The surface of Bacillus YolD covered by this 93-residue minibinder is a set of strands and their neighboring loops, with hydrophobic side chains flanked by charged ones. All structures and binding effects described here were predicted by a model, and none is an experimental result.

Target sequence: MGLDKSTWDKNKAEKLNQLRFTEKGTERANQVKSIRMICHSMEFNTPVNIVYADKETALLIIGHIHYFNEMDNYIKVVDKFEHTEAILLESIIDIYPRDNPI

Starting binder: SSEIARLAGQIKPKLEIIFKMADPGDKEAMSFLKIIINIMSEAAKLTKKKVRSSINATEVVKESLEAKGNTELVKISDEALDLLYKLDKVQPN

The binder made most of its contacts through helix 3, with help from helices 2 and 4. Each variant was built on the best design so far, called the parent, and compared with it.

Y85->E replaced a tyrosine on binder helix 4 that hydrogen-bonded to target K80 and rested against target F81. Predicted affinity was about the same. The glutamate made no lasting contact, suggesting that the tyrosine's interactions were dispensable in this design.

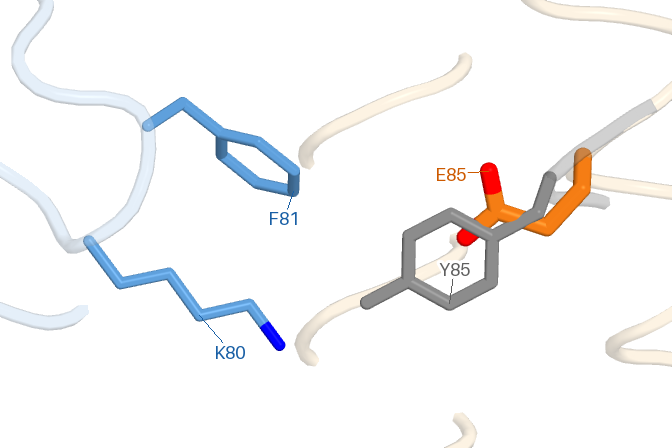
Y85->E beside target K80 and F81, with the old side chain in gray, the new one in orange and target residues in blue. Dashes in these pictures mark polar contacts in a single prediction; the discussion ignores those that don't recur across predictions.

V60->W enlarged a helix 3 valine that only grazed target I62 and R98. The variant was inferior by the score. Tryptophan packed against both residues, but the binder shifted and its E28 lost a hydrogen bond to target Y96. Making room for the ring probably cost more than the packing returned.

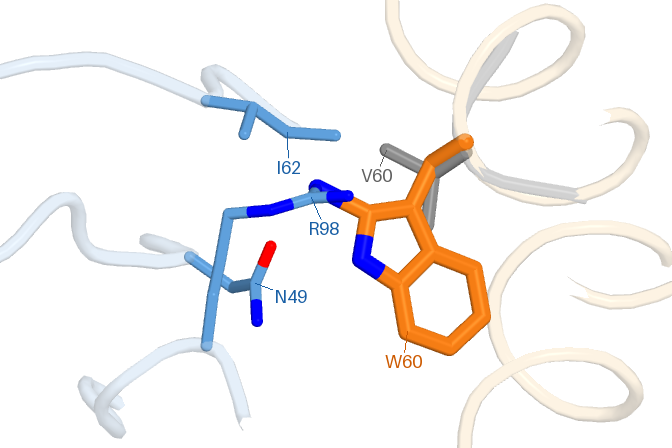
V60->W with target N49, I62 and R98, the old binder overlaid on the new pose.

Binder S53, on helix 3, lay against target L59 and hydrogen-bonded to the backbone of target L60. With S53->V, predicted affinity fell sharply. The binder could no longer be placed reliably, perhaps because valine is branched and has no hydroxyl to offer the strand.

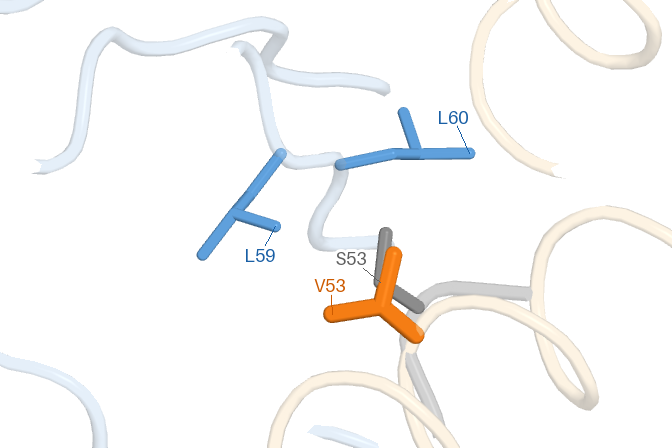
S53->V with target L59 and L60.

N56->W put a large ring where a helix 3 asparagine touched target I62. The score hardly moved. Tryptophan reached target L60, I62, D79, K80 and I102, so a wider footprint alone was evidently not enough.

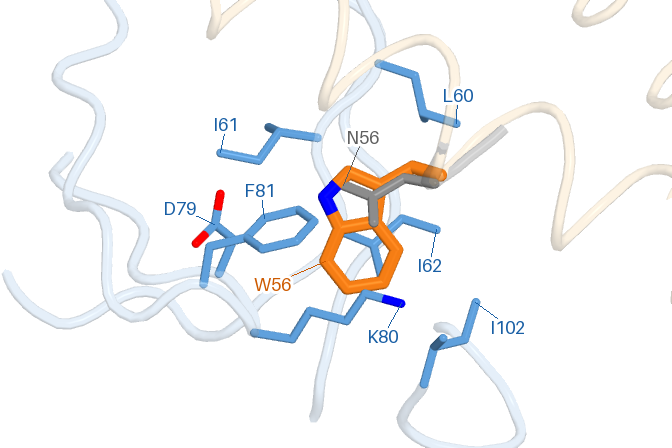
N56->W with target L60, I61, I62, D79, K80, F81 and I102.

At the start of helix 1, S2->P changed a serine with no stable target contact. Predicted binding was essentially unchanged. Proline also stayed off the interface, and the first turn of a helix generally tolerates it.

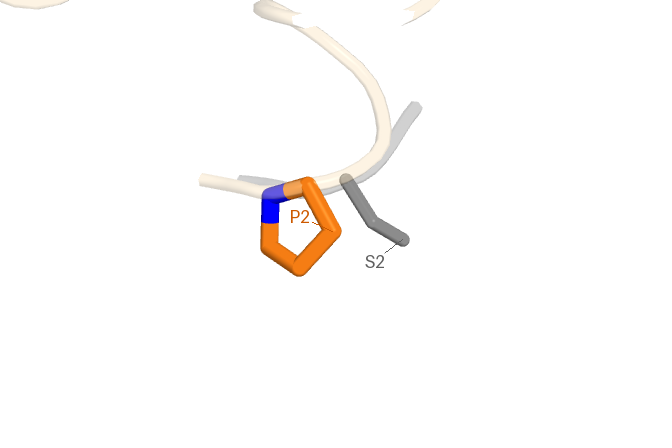
S2->P, with no target residue near enough to show.

S53->W exchanged the serine touching target L59 and the L60 backbone for the largest side chain. This was predicted to weaken binding greatly. No dependable pose emerged, consistent with too little room for an indole so close to the strand.

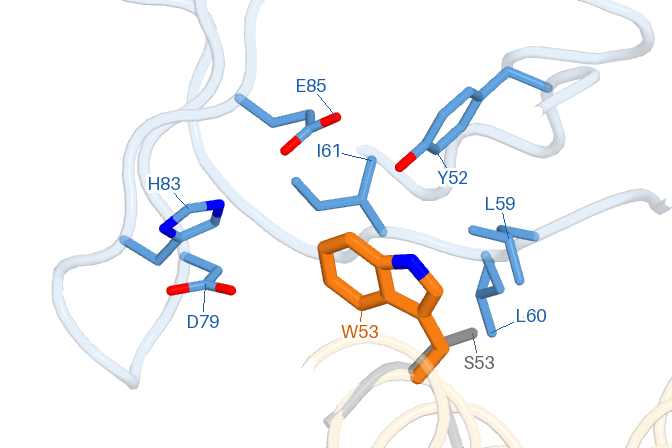
S53->W with target Y52, L59, L60, I61, D79, H83 and E85.

N70->D added a negative charge at a binder loop position that did not engage YolD. It scored level with the parent. Aspartate made no steady contact either, and binder R52 lost its hydrogen bond and packing with target H83, which suggests that pairing mattered little.

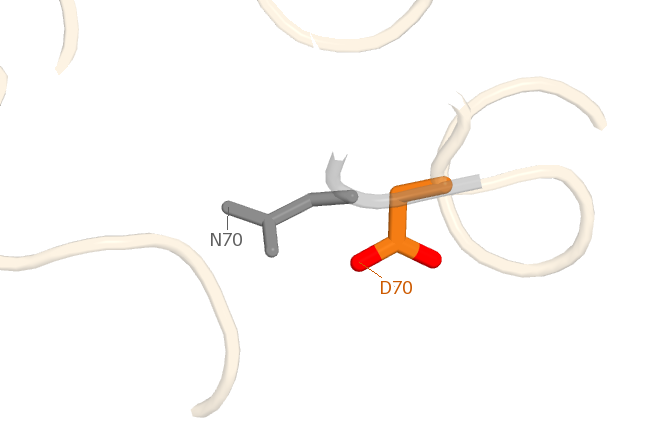
N70->D, with no target residue in drawing range.

S53->L offered a flexible hydrophobic side chain in place of the serine that met target L59 and L60. The variant was far inferior by the score, and its placement was uncertain. Valine, tryptophan and leucine all add bulk and remove the hydroxyl, so either change could explain their shared result.

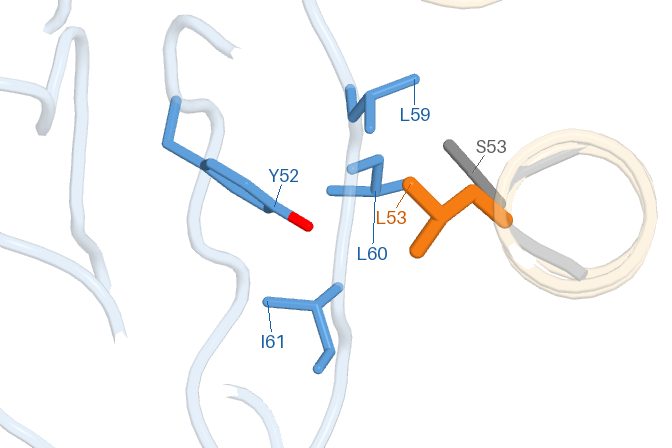
S53->L overlaid on the earlier design's pose, with target Y52, L59, L60 and I61.

A43->P altered an alanine in the binder loop between helices 2 and 3, where it had no regular contact with the target. Predicted affinity rose substantially, and this variant became the parent. Proline itself stayed clear of YolD, but binder F32 now packed against target V51, while binder N56 met target L60 and hydrogen-bonded to its backbone. Because proline restricts the chain, it may have held the two helices in a better arrangement.

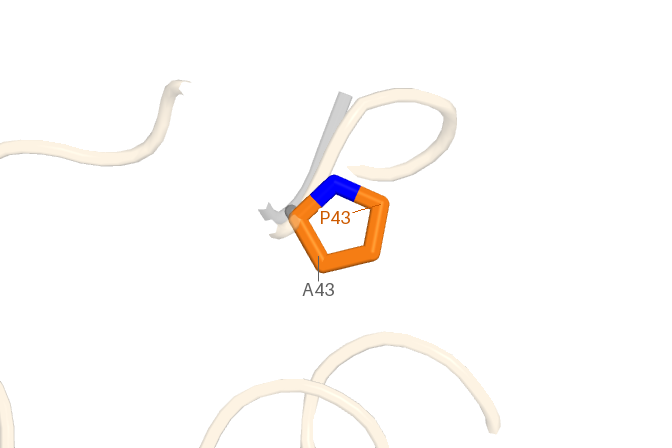
A43->P, with no target residue close enough to appear.

E59->D shortened a helix 3 glutamate that formed a salt bridge with target K80. The mutation was predicted to weaken binding. The bridge survived, and binder Y85 gained packing with target F81 relative to the parent, so the contacts do not explain the loss.

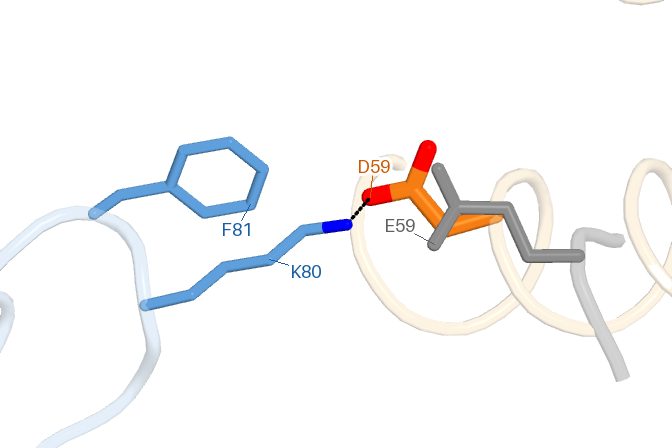
E59->D with target K80 and F81.

On helix 3, I55->Y replaced an isoleucine nestled against target F81. Predicted affinity fell steeply. Tyrosine still touched F81, but two hydrogen bonds disappeared, from binder N56 to the target L60 backbone and from binder Y85 to target K80. The larger ring may have crowded its neighbors.

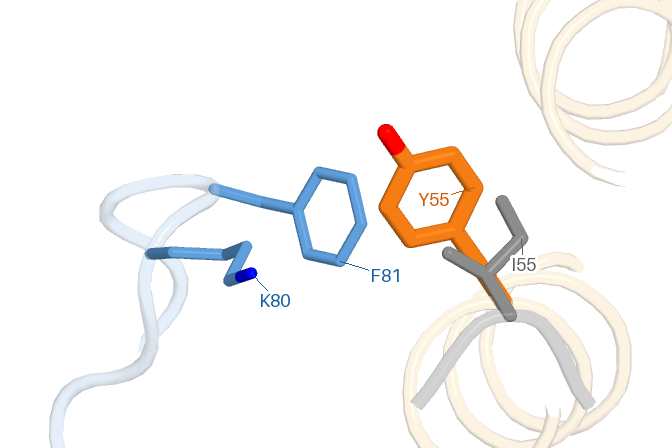
I55->Y with target K80 and F81.

E63->G removed the helix 3 side chain that made a salt bridge with target R98. By the score, the result was inferior. Glycine made no steady contact, although binder E28 picked up a bridge to R98 and binder V60 packed against it. These apparently could not replace the original pair, and glycine may also have loosened the helix.

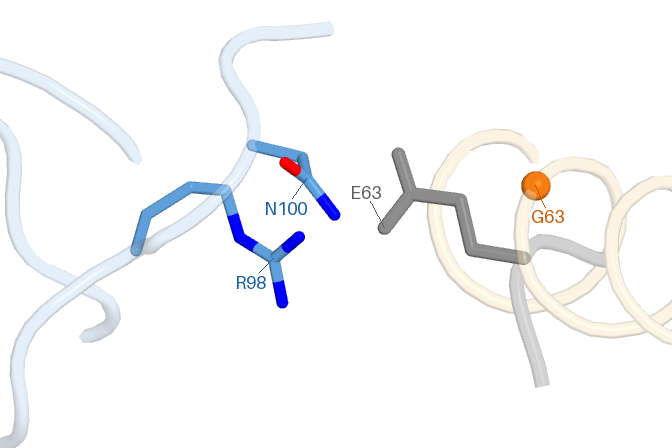
E63->G with target R98 and N100.

I39->T put a smaller, more polar residue on helix 2, where isoleucine had brushed target T57, A58 and L59. The variant was superior by the score and was carried forward. Threonine had no persistent target contact, and binder I35 stopped packing against target A58. The contacts offer no clear reason for the gain.

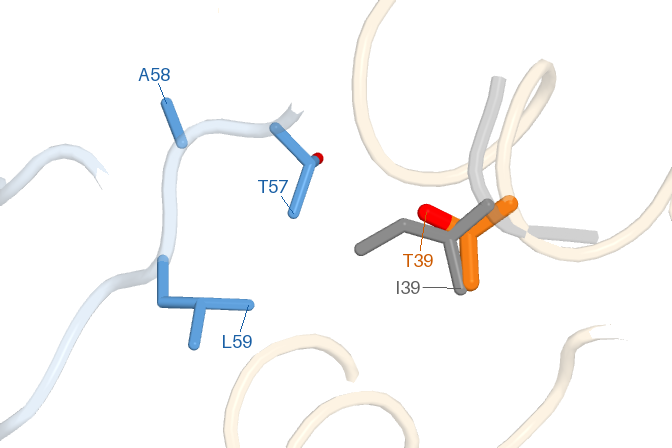
I39->T with target T57, A58 and L59.

E42->Q neutralized a binder loop glutamate that had no regular partner on YolD. Predicted affinity held steady. Glutamine found no partner either, so this charge seemed unimportant, and the parent was retained.

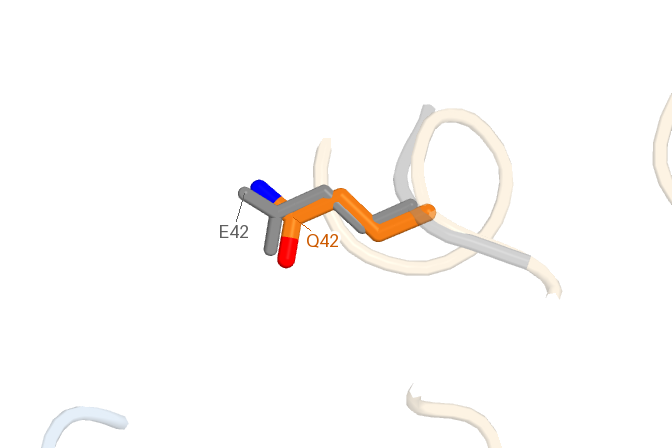
E42->Q, with no target residue near enough to draw.

I55->Y was then made in the parent carrying T39, again replacing the isoleucine against target F81. It was predicted to weaken binding severely. Tyrosine kept the F81 contact, and binder Y85 again lost its hydrogen bond to target K80. Since Y85->E had given up that bond at no evident cost in the starting design, poor fit of the ring seems the likelier cause.

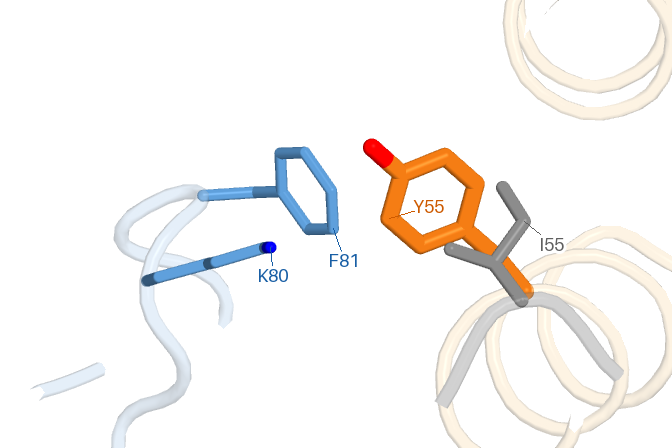
I55->Y in this parent, with target K80 and F81.

A57->M lengthened a helix 3 alanine that scarcely reached target L60. Predicted affinity rose, and the mutation was kept. Methionine lay against target L59 and L60, its flexible chain plausibly filling space over the two leucines. Binder E63 also gained packing and a hydrogen bond with target N100, while binder E28 came near the like-charged target D94.

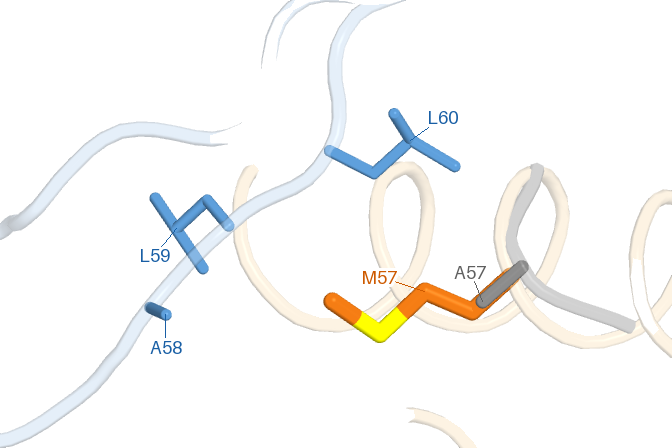
A57->M with target A58, L59 and L60.

The best design overall carried I39->T + A43->P + A57->M. It was far superior to the start by the score, and its interface was predicted with confidence.

Final binder: SSEIARLAGQIKPKLEIIFKMADPGDKEAMSFLKIIINTMSEPAKLTKKKVRSSINMTEVVKESLEAKGNTELVKISDEALDLLYKLDKVQPN

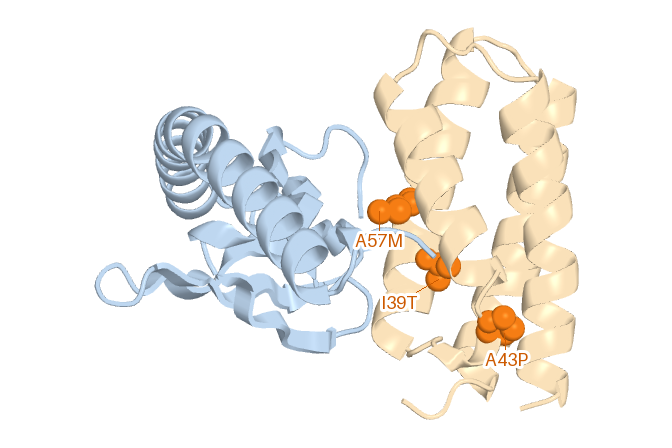
The final complex, with YolD in pale blue, the binder in pale orange and side chains that differ from the start as orange spheres.

The predictions favor a binder that lays helix 3 closely along the target strand bearing L59 and L60. That means a small serine at binder position 53 to hydrogen-bond to the backbone, isoleucine at 55 against target F81, and a flexible hydrophobic residue such as methionine at 57. Glutamates are favored at binder positions 59 and 63, facing target K80 and R98. Outside direct contact, the preference is for proline at 43 and threonine over isoleucine at 39.

In the final model, binder N56 adds another backbone hydrogen bond, binder F32 covers target V51 and L60, and binder K49 pairs with target D54 and E85, though positions 32 and 49 were never varied. The predictions argue against larger hydrophobic residues at binder position 53, bulky rings at 55 or 60, and shortening or removing the acidic side chains at 59 and 63.